# Editing a nanobody against a RelE/StbE family addiction module toxin

The target was a bacterial addiction module toxin of the RelE/StbE family: MSFALVTTQHFERRARKFLRKHPDLRQALRDTLDGLCRDPFQPKLKLHPLSGNLGGVQAVSVTYSYRVTLLVRVTEQEIVLLDIGTHDEVYR

The starting nanobody, numbered sequentially along its chain, was: QLQLVESGGGLVQAGGSMRLSCAASRNFDFSSMGWHRQAPGKQRELVAKITSSGTIYADSVKGRFTISRDNTKNTVYLQMNSLKVEDTAVYYCAALDYDDIKFYWGQGTQVTVSS

Folding the sequences together gives this model.
């Protein structure tokens, strides 16, 4: 089951800042986004809900230290990309 | 700024074939290019995408559609075989440019499959 990515201006700005600060992680981010298109539920992405979350927001790992937050819309086969950053930046 | 131009759409009989092209206005990392489509009354869906590790296909097109690229022409292709009426949609080329972290979309090309 494949999914289309949907971005927001917030995510694009945050991802640009992330890659400017961490250019060595460009391939890791690409692999994460491509993996989401292929199958967001695959174990290596570590898809999980945010603690205390009422809105259905979930996170996947880019690396051990960095996460992308998103909404999975299964019926629409879409993934809405919300934020990127460290655990502390995206879980608060 | 990256511009994407689709071509090759039109009317085709069910069971037929069609090839779409997407030309990019400059060199960039083609491992982030793909095709989406939107049928009337439906949300846009991923059809096919080139990735750094291979290709991704929607289940509904696997075995019938093939995405490929020609880096010498900055062009990505979608070969569509065994077309069905449900493949009728506007097909959009899309790319993520990791140099400026922006998604780029073409204006779309209509594909109509008649029975």
């Amino acid at each position: 089951m494949s999914f289309a990515l949907v971005t927001t201006q917030h995510f694009e700005r945050r991802a640009r800042k992330f890659l400017r600060k961490h250019p060595d992680l460009r391939q890791a981010l690409r692999d994460t986004l491509d993996g989401l298109c292929r199958d967001p539920f695959q174990p290596k992405l570590k898809l999980h809900p945010l603690s205390g979350n009422l809105g259905g927001v979930q996170a996947v790992s880019v690396t051990y230290s960095y996460r992308v937050t998103l909404l999975v819309r299964v019926t629409e086969q879409e993934i809405v990309l919300l934020d990127i950053g460290t655990h502390d930046e995206v879980y608060r | 700024q990256l511009q994407l131009v689709e071509s090759g759409g039109g009317l085709v009989q069910a069971g037929g074939s069609m090839r779409l092209s997407c030309a990019a206005s400059r060199n960039f990392d083609f491992s982030s290019m793909g095709w989406h489509r939107q049928a009337p009354g439906k949300q846009r869906e991923l059809v096919a995408k080139i990735t750094s590790s291979g290709t991704i296909y929607a289940d509904s097109v696997k075995g019938r559609f093939t995405i490929s690229r020609d880096n010498t022409k900055n062009t990505v292709y979608l070969q569509m075989n065994s077309l069905k009426v449900e493949d009728t949609a506007v097909y959009y080329c899309a790319a993520l440019d990791y140099d400026d972290i922006k998604f780029y979309w073409g204006q779309g090309t209509q594909v109509t499959v008649s029975s």

Every structure and outcome described here was computed, and none came from a measurement.

## Valine in place of Thr51, glutamine in place of Tyr57, aspartate in place of Tyr98, tyrosine in place of Phe103

In the starting nanobody, Thr51 rested on target Asp34, Tyr57 grazed target Ser2, Tyr98 lay against target Arg26, Arg30 and Leu33, and Phe103 met target Thr7. Together, the edits were expected to reduce affinity greatly, so the starting design remained the current lead. The variant could not be placed reliably. Putting a charge beside target Leu33 was one possible cause.

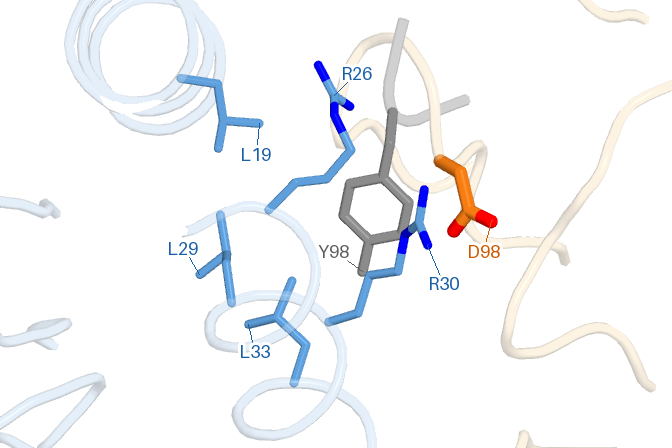
Aspartate (orange) in place of Tyr98 (gray), with target Arg26, Arg30 and Leu33 in blue. These views use one predicted model apiece and draw its polar contacts as dashes; the text follows the consensus of the predictions, so the two can differ.

## Leucine in place of Ile101

Ile101, in the binder's CDR3 loop, touched Ala15 and Leu19 on a target helix. Predicted affinity hardly changed, and isoleucine stayed. Leucine reached the same two residues, suggesting that this nonpolar patch accepted either shape of a medium-sized aliphatic side chain.

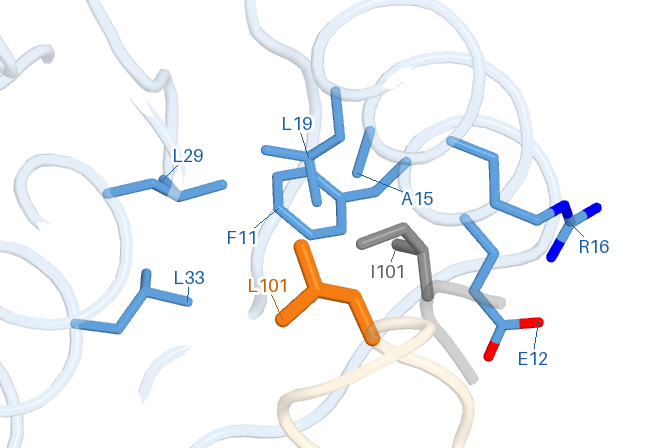
Leucine in place of Ile101, with target Phe11, Ala15 and Leu19.

## Tyrosine in place of Asp29, glutamate in place of Ser31, tryptophan in place of Asp100, phenylalanine in place of Ile101

In the binder's CDR1, Asp29 formed a salt bridge with target Arg30, which Ser31 brushed. Asp100 grazed target Arg16, and Ile101 met target Ala15 and Leu19. The modelled interaction became much weaker, and the variant was dropped. No dependable structure emerged, though removing the salt bridge and adding three aromatic side chains may both have hurt.

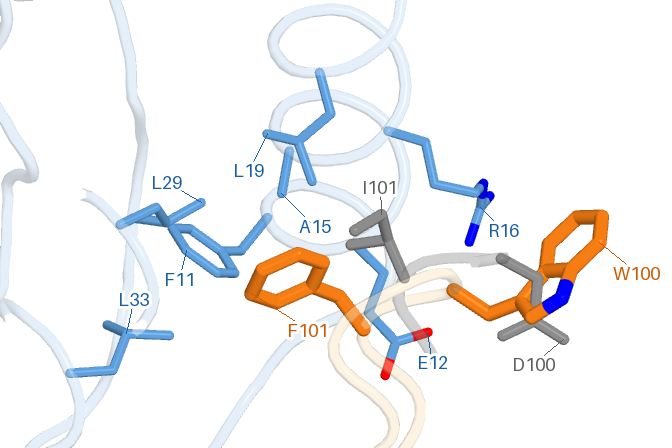
Phenylalanine in place of Ile101 and tryptophan in place of Asp100, with target Ala15, Arg16 and Leu19.

## Phenylalanine in place of Ser32, isoleucine in place of Thr51, phenylalanine in place of Tyr98, threonine in place of Phe103

Binder Ser32 had no lasting contact, while Thr51, in CDR2, touched target Asp34. Tyr98 lay on target Arg26, Arg30 and Leu33, and Phe103 on target Thr7. This combination was expected to enhance affinity and became the current lead.

Phe32 now reached target Leu5, Ile51 added target Cys37 and Arg38, and Phe98 added target Leu19 and Leu29. Thr103 only skimmed target Leu5, Thr7 and Glu12. Elsewhere, binder Asp29 gained a salt bridge with target Arg26, the Phe30 backbone hydrogen-bonded to target Arg30, and Lys49 to the backbone of target Phe3. Covering more nonpolar surface probably helped, but no single edit could be credited.

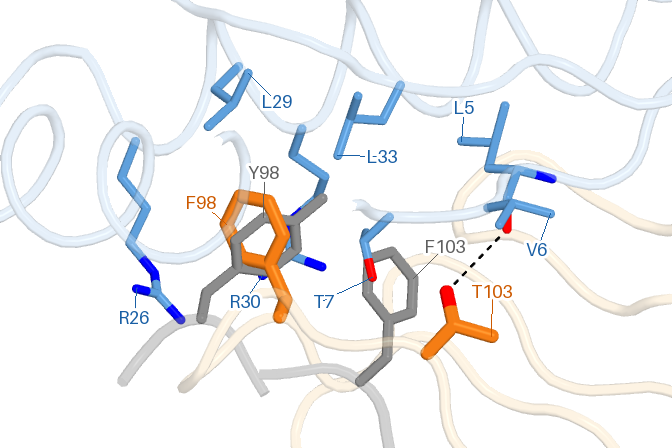
Phenylalanine in place of Tyr98 and threonine in place of Phe103, with target Leu5, Thr7, Leu29 and Leu33.

## Tyrosine in place of Ser31, asparagine in place of Ser52, glutamate in place of Phe98, histidine in place of Asp100

Binder Ser31 brushed target Arg30, Leu33 and Asp34, and Phe98 covered target Leu19, Arg26, Leu29, Arg30 and Leu33. Hydrogen bonds joined Ser52 to target Asp34 and the Asp100 backbone to target Arg16. Predicted affinity fell steeply, and none of the edits was kept. The binding geometry was uncertain, but glutamate probably suited those leucines poorly.

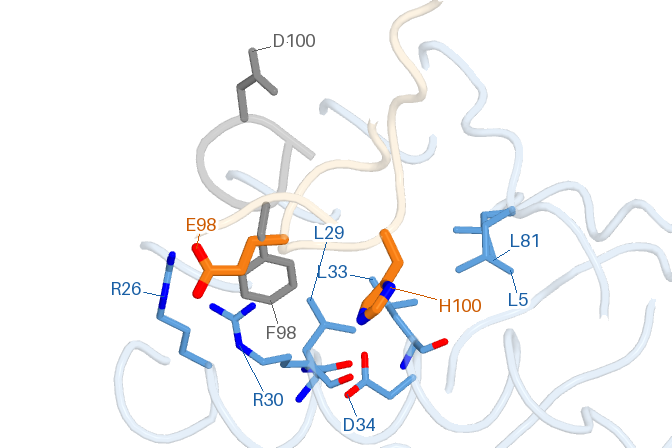
Glutamate in place of Phe98 and histidine in place of Asp100, overlaid on the earlier pose, with target Arg26, Leu29, Arg30 and Leu33.

## Lysine in place of Ile101

In the current lead, Ile101 nestled among target Phe11, Ala15, Arg16 and Leu19. This edit alone made the modelled interaction far weaker and was discarded. Lysine's contacts could not be established. A positive charge was likely costly on a nonpolar patch next to an arginine.

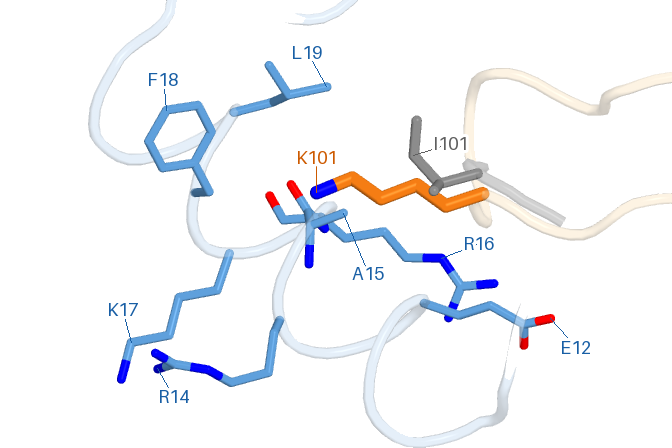
Lysine in place of Ile101, overlaid on the earlier pose, with target Ala15, Arg16 and Leu19.

## Serine in place of Thr103

Binder Thr103 lightly touched target Leu5, Thr7 and Glu12. Serine was expected to leave affinity about the same, so threonine remained. The Ser103 backbone hydrogen-bonded to target Thr7. In the binder's framework, Gln43 met target Thr75 and Arg44 paired with target Glu78, while Ile56 in CDR2 lost target Cys37. Threonine's methyl group appeared dispensable.

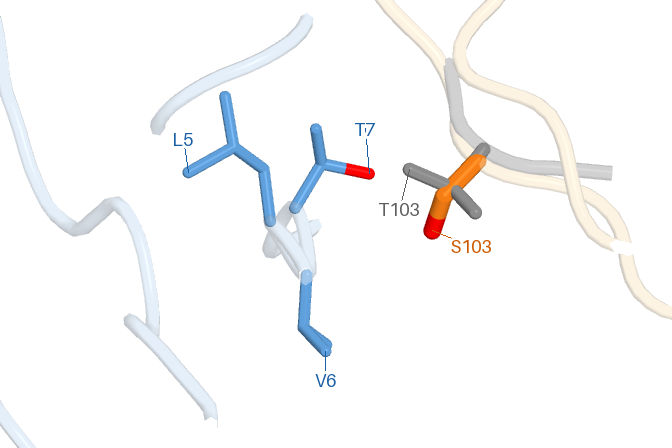
Serine in place of Thr103, with target Leu5, Val6 and Thr7.

## Glutamate in place of Phe98

The binder's Phe98 ring lay across target Leu19, Arg26, Leu29, Arg30 and Leu33. The modelled interaction got weaker, and the ring was retained.

Glu98 formed a salt bridge with target Arg30 and hydrogen-bonded through its backbone to target Arg26, but left the leucines. Binder Phe32 gained target Arg30, Leu33 and Asp34, whereas the recently acquired polar links of binder Asp29, Phe30 and Lys49 disappeared. Matching a nearby charge apparently could not repay these losses.

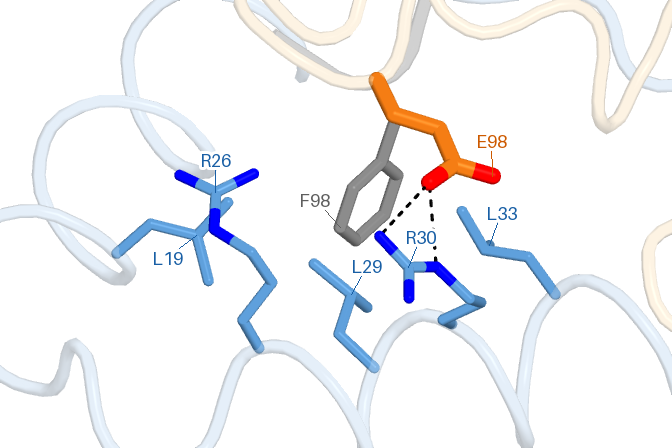
Glutamate in place of Phe98, with target Leu19, Arg26, Leu29, Arg30 and Leu33.

## Histidine in place of Ile56

Ile56, in the binder's CDR2, leaned on target Ser2, Cys37 and Arg38. With histidine the modelled interaction got stronger, and this variant became the current lead.

His56 itself only grazed target Ser2. However, binder Lys49 gained hydrogen bonds to target Ser2 and the backbone of target Cys37, and binder Phe32 reached target Ala4. The benefit may have been indirect, with histidine letting its neighbours settle more favorably.

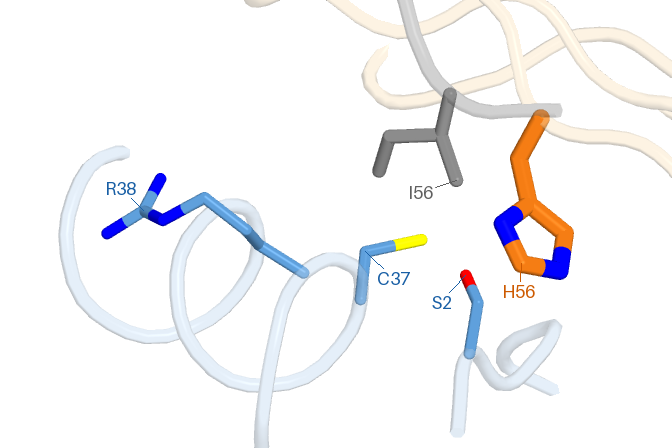
Histidine in place of Ile56, with target Ser2, Cys37 and Arg38.

## Arginine in place of Ser31, phenylalanine in place of His56, leucine in place of both Ile101 and Lys102

Binder Ser31 skimmed target Arg30, Leu33 and Asp34, as His56 did target Ser2. Ile101 touched target Phe11, Ala15 and Leu19, and Lys102 met target Glu12. Expected affinity dropped sharply, leaving the current lead unchanged. The complex was too uncertain to interpret. Leucine at 101 had been tolerated earlier, so suspicion fell on the other edits, including an arginine near target Arg30.

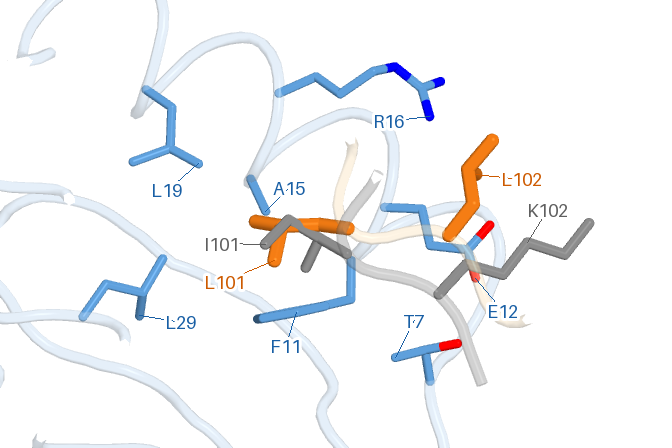
Leucine in place of both Ile101 and Lys102, with target Phe11, Glu12, Ala15 and Leu19.

## Phenylalanine in place of Asp29, leucine in place of Phe30, tryptophan in place of Ser31, tyrosine in place of Thr103

Target Arg30 was held by binder Asp29's salt bridge and binder Phe30's backbone, with Ser31 alongside. Thr103 now hydrogen-bonded to the backbone of target Leu5 and Thr7. The modelled interaction weakened greatly, and the variant was set aside. It had no trustworthy placement, but trading two polar anchors for rings plausibly contributed.

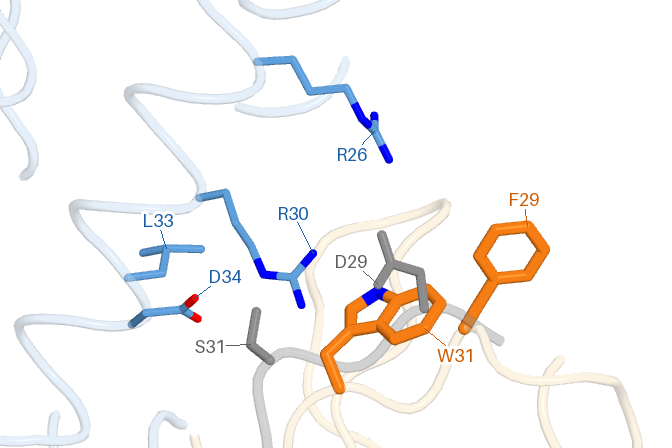
Tryptophan in place of Ser31 and phenylalanine in place of Asp29, overlaid on the earlier pose, with target Arg26, Arg30, Leu33 and Asp34.

## Threonine in place of Ser31, isoleucine in place of Phe32, alanine in place of Ser52, leucine in place of Lys102

Binder Ser31 and Ser52 both brushed the target helix around Asp34. Phe32 spanned target Ala4, Leu5 and Cys37, and Lys102 touched target Glu12. These edits were expected to reduce affinity severely and went no further. No clear binding arrangement emerged. Isoleucine may have lacked the ring's reach, although that edit was never isolated.

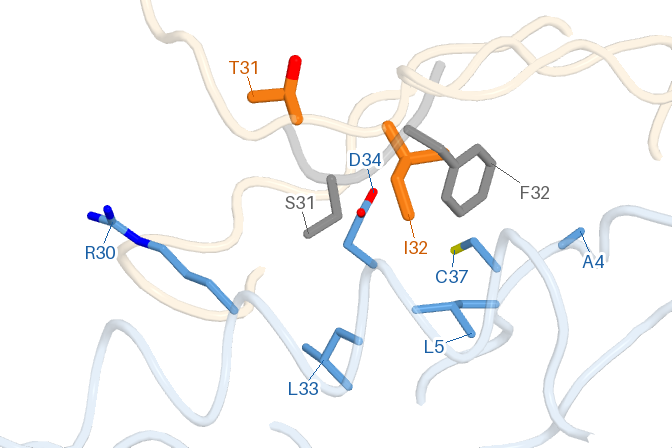
Isoleucine in place of Phe32 and threonine in place of Ser31, with target Ala4, Leu5, Leu33 and Cys37.

## Alanine in place of Thr103

Binder Thr103 hydrogen-bonded through its hydroxyl to the backbone of target Leu5 and Thr7, and through its own backbone to Thr7. Alanine made the modelled interaction much weaker, so threonine stayed.

Ala103 merely skimmed target Leu5, Thr7 and Glu12. Binder Phe32 also lost target Ala4, and binder Leu96 lost target Leu5. Given that serine had been tolerated in an earlier lead, the hydroxyl seemed to be what fastened CDR3 to this strand.

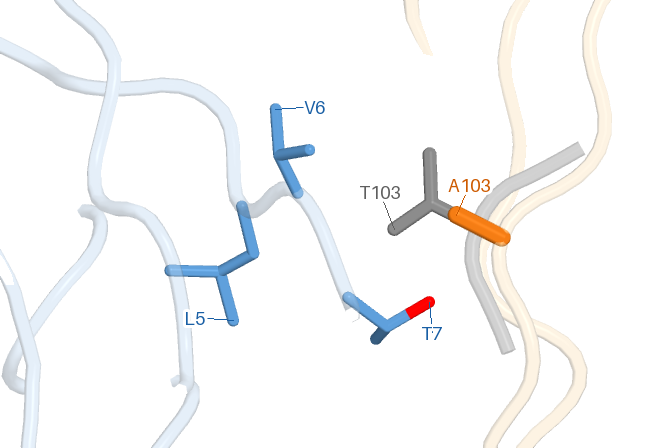
Alanine in place of Thr103, with target Leu5, Val6 and Thr7.

## Threonine in place of Ser52, isoleucine in place of Ser53, glutamine in place of Phe98, arginine in place of Lys102

Binder Ser52 and Ser53 grazed target Asp34 and Arg38, respectively. Phe98 covered target Arg26, Leu29, Arg30 and Leu33, and Lys102 met target Glu12. A large loss of predicted affinity ruled the variant out. Its contacts were unresolved, but a polar replacement for Phe98 was again a likely contributor.

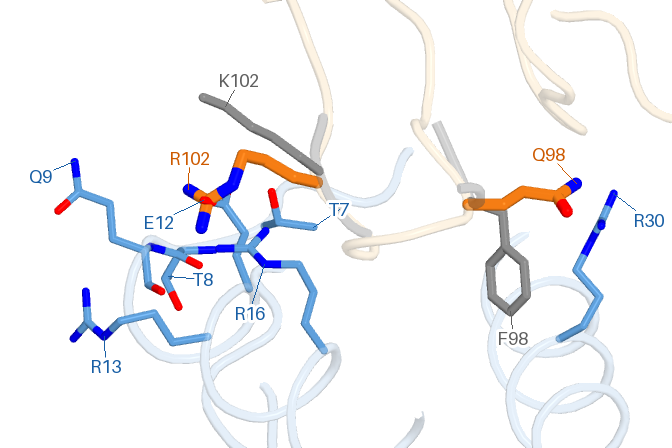
Glutamine in place of Phe98 and arginine in place of Lys102, overlaid on the earlier pose, with target Glu12, Arg16 and Arg30.

## Arginine in place of Phe32, glycine in place of Asp99, leucine in place of Asp100, glutamine in place of Ile101

Binder Phe32 rested on target Ala4, Leu5 and Cys37, and Ile101 on target Phe11, Ala15 and Leu19. Asp99 formed a salt bridge with target Arg26, and the Asp100 backbone hydrogen-bonded to target Arg16. The modelled interaction got far weaker, and the current lead stood. Without a credible structure the cause remained open, though two nonpolar anchors had become polar at once.

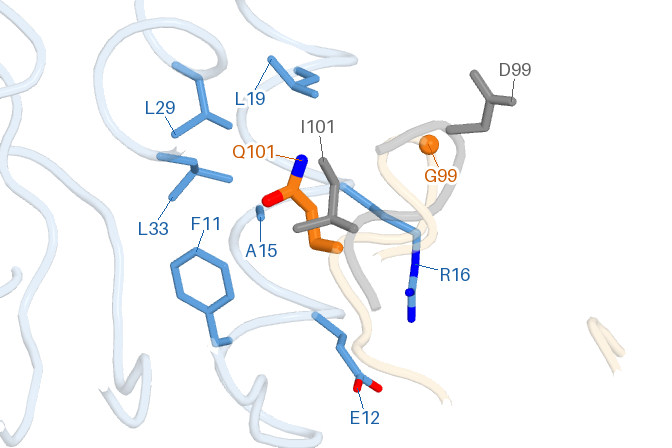
Glutamine in place of Ile101 and glycine in place of Asp99, overlaid on the earlier pose, with target Phe11, Ala15 and Leu19.

## Tyrosine in place of Ile101

Binder Ile101 sat against target Phe11, Ala15 and Leu19. Tyrosine was expected to reduce affinity greatly and was not kept.

Tyr101 touched target Ala15, Arg16, Leu19 and Leu29, and its backbone hydrogen-bonded to target Thr7. Yet it left target Phe11, and binder Thr103 lost its bond to the Thr7 backbone. The larger side chain may have pushed the loop out of its best fit, despite reaching new partners.

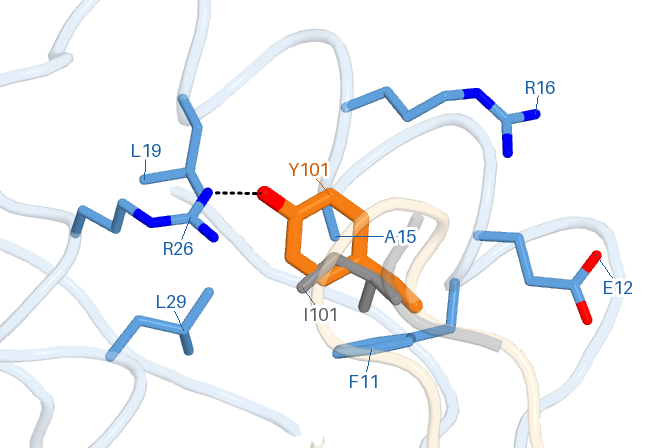
Tyrosine in place of Ile101, with target Phe11, Ala15, Arg16, Leu19 and Leu29.

## Valine in place of Ser31

Binder Ser31 made only glancing contact with target Arg30, Leu33 and Asp34. Valine was expected to enhance affinity greatly, and the variant became the current lead.

Val31 settled against target Arg30 and Leu33, and binder Thr103 gained contact with target Val6. A compact nonpolar side chain probably filled space that serine had left beside the leucine and the arginine's hydrocarbon stem. Earlier replacements at 31 had all come with other edits, so they had revealed little about this position.

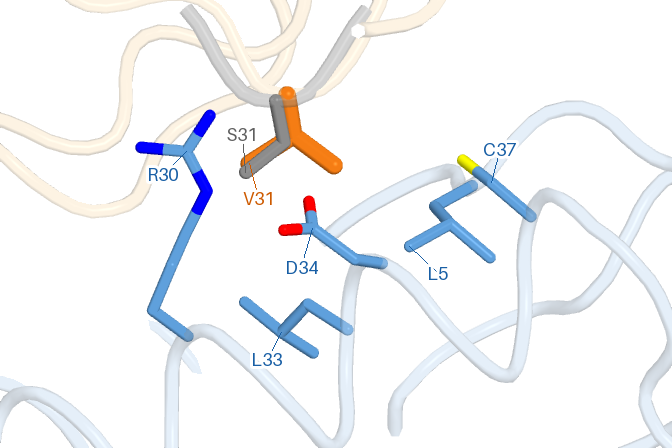
Valine in place of Ser31, with target Arg30, Leu33 and Asp34.

## Tryptophan in place of both Phe32 and Phe98, arginine in place of Lys49, asparagine in place of Asp99

Binder Phe32 touched target Ala4, Leu5 and Cys37, and Phe98 covered target Arg26, Leu29, Arg30 and Leu33. Lys49 hydrogen-bonded to target Ser2 and the backbone of target Phe3 and Cys37, while Asp99 paired with target Arg26. The modelled interaction became much weaker, and the edits were dropped.

The nanobody shifted on the target. Trp98 kept the old ring's partners, but Trp32 only grazed target Leu5, Arg49 moved to target Ala4 and Leu5, and Asn99 lacked the salt bridge. Binder Val31 lost target Arg30 and Leu33, and Gln43 lost target Glu76, although CDR3 gained contacts with target Glu12 and Arg16. The added bulk may have disrupted a close fit.

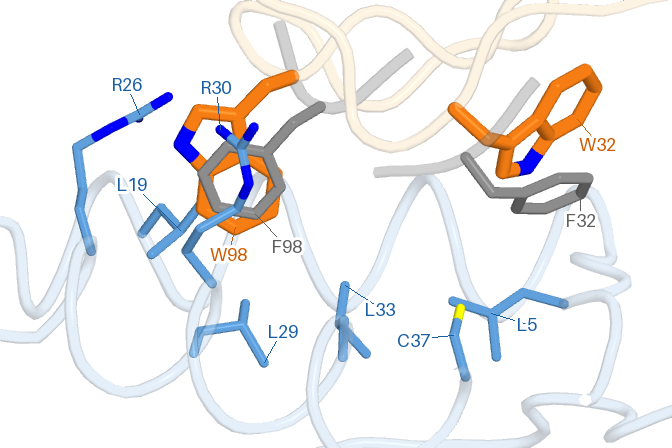
Tryptophan in place of both Phe98 and Phe32, with target Leu5, Leu29, Leu33 and Cys37.

## The resulting design and what the predictions favored

The best design was the variant that introduced valine in place of Ser31. It also carried Phe32, Ile51, His56, Phe98 and Thr103, and its modelled interaction was far stronger than the starting nanobody's, with a confidently predicted interface.

Its sequence was: QLQLVESGGGLVQAGGSMRLSCAASRNFDFVFMGWHRQAPGKQRELVAKIISSGTHYADSVKGRFTISRDNTKNTVYLQMNSLKVEDTAVYYCAALDFDDIKTYWGQGTQVTVSS

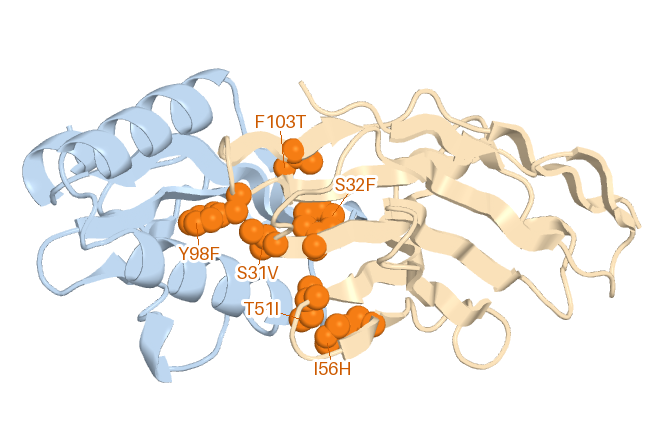
The whole final complex, with the target pale blue, the binder pale orange and side chains that differ from the start as orange spheres.

The predictions favored well-fitted nonpolar side chains against the target's helices. These were valine at binder position 31 against target Arg30 and Leu33, phenylalanine at 98 over target Leu29 and Leu33, and isoleucine or leucine at 101 against target Ala15 and Leu19. Binder Phe32 and Ile51 extended this surface toward target Cys37, although their separate contributions were untested.

Around that core, the predictions favored a small hydroxyl-bearing side chain at binder position 103, facing the target strand from Leu5 to Thr7, and histidine over isoleucine at 56. Binder Lys49 supplied hydrogen bonds, and binder Asp29 and Asp99 paired with target Arg30 and Arg26. The clearest things to avoid, judging by single edits, were glutamate at 98, lysine or a bulky tyrosine at 101, and loss of the hydroxyl at 103.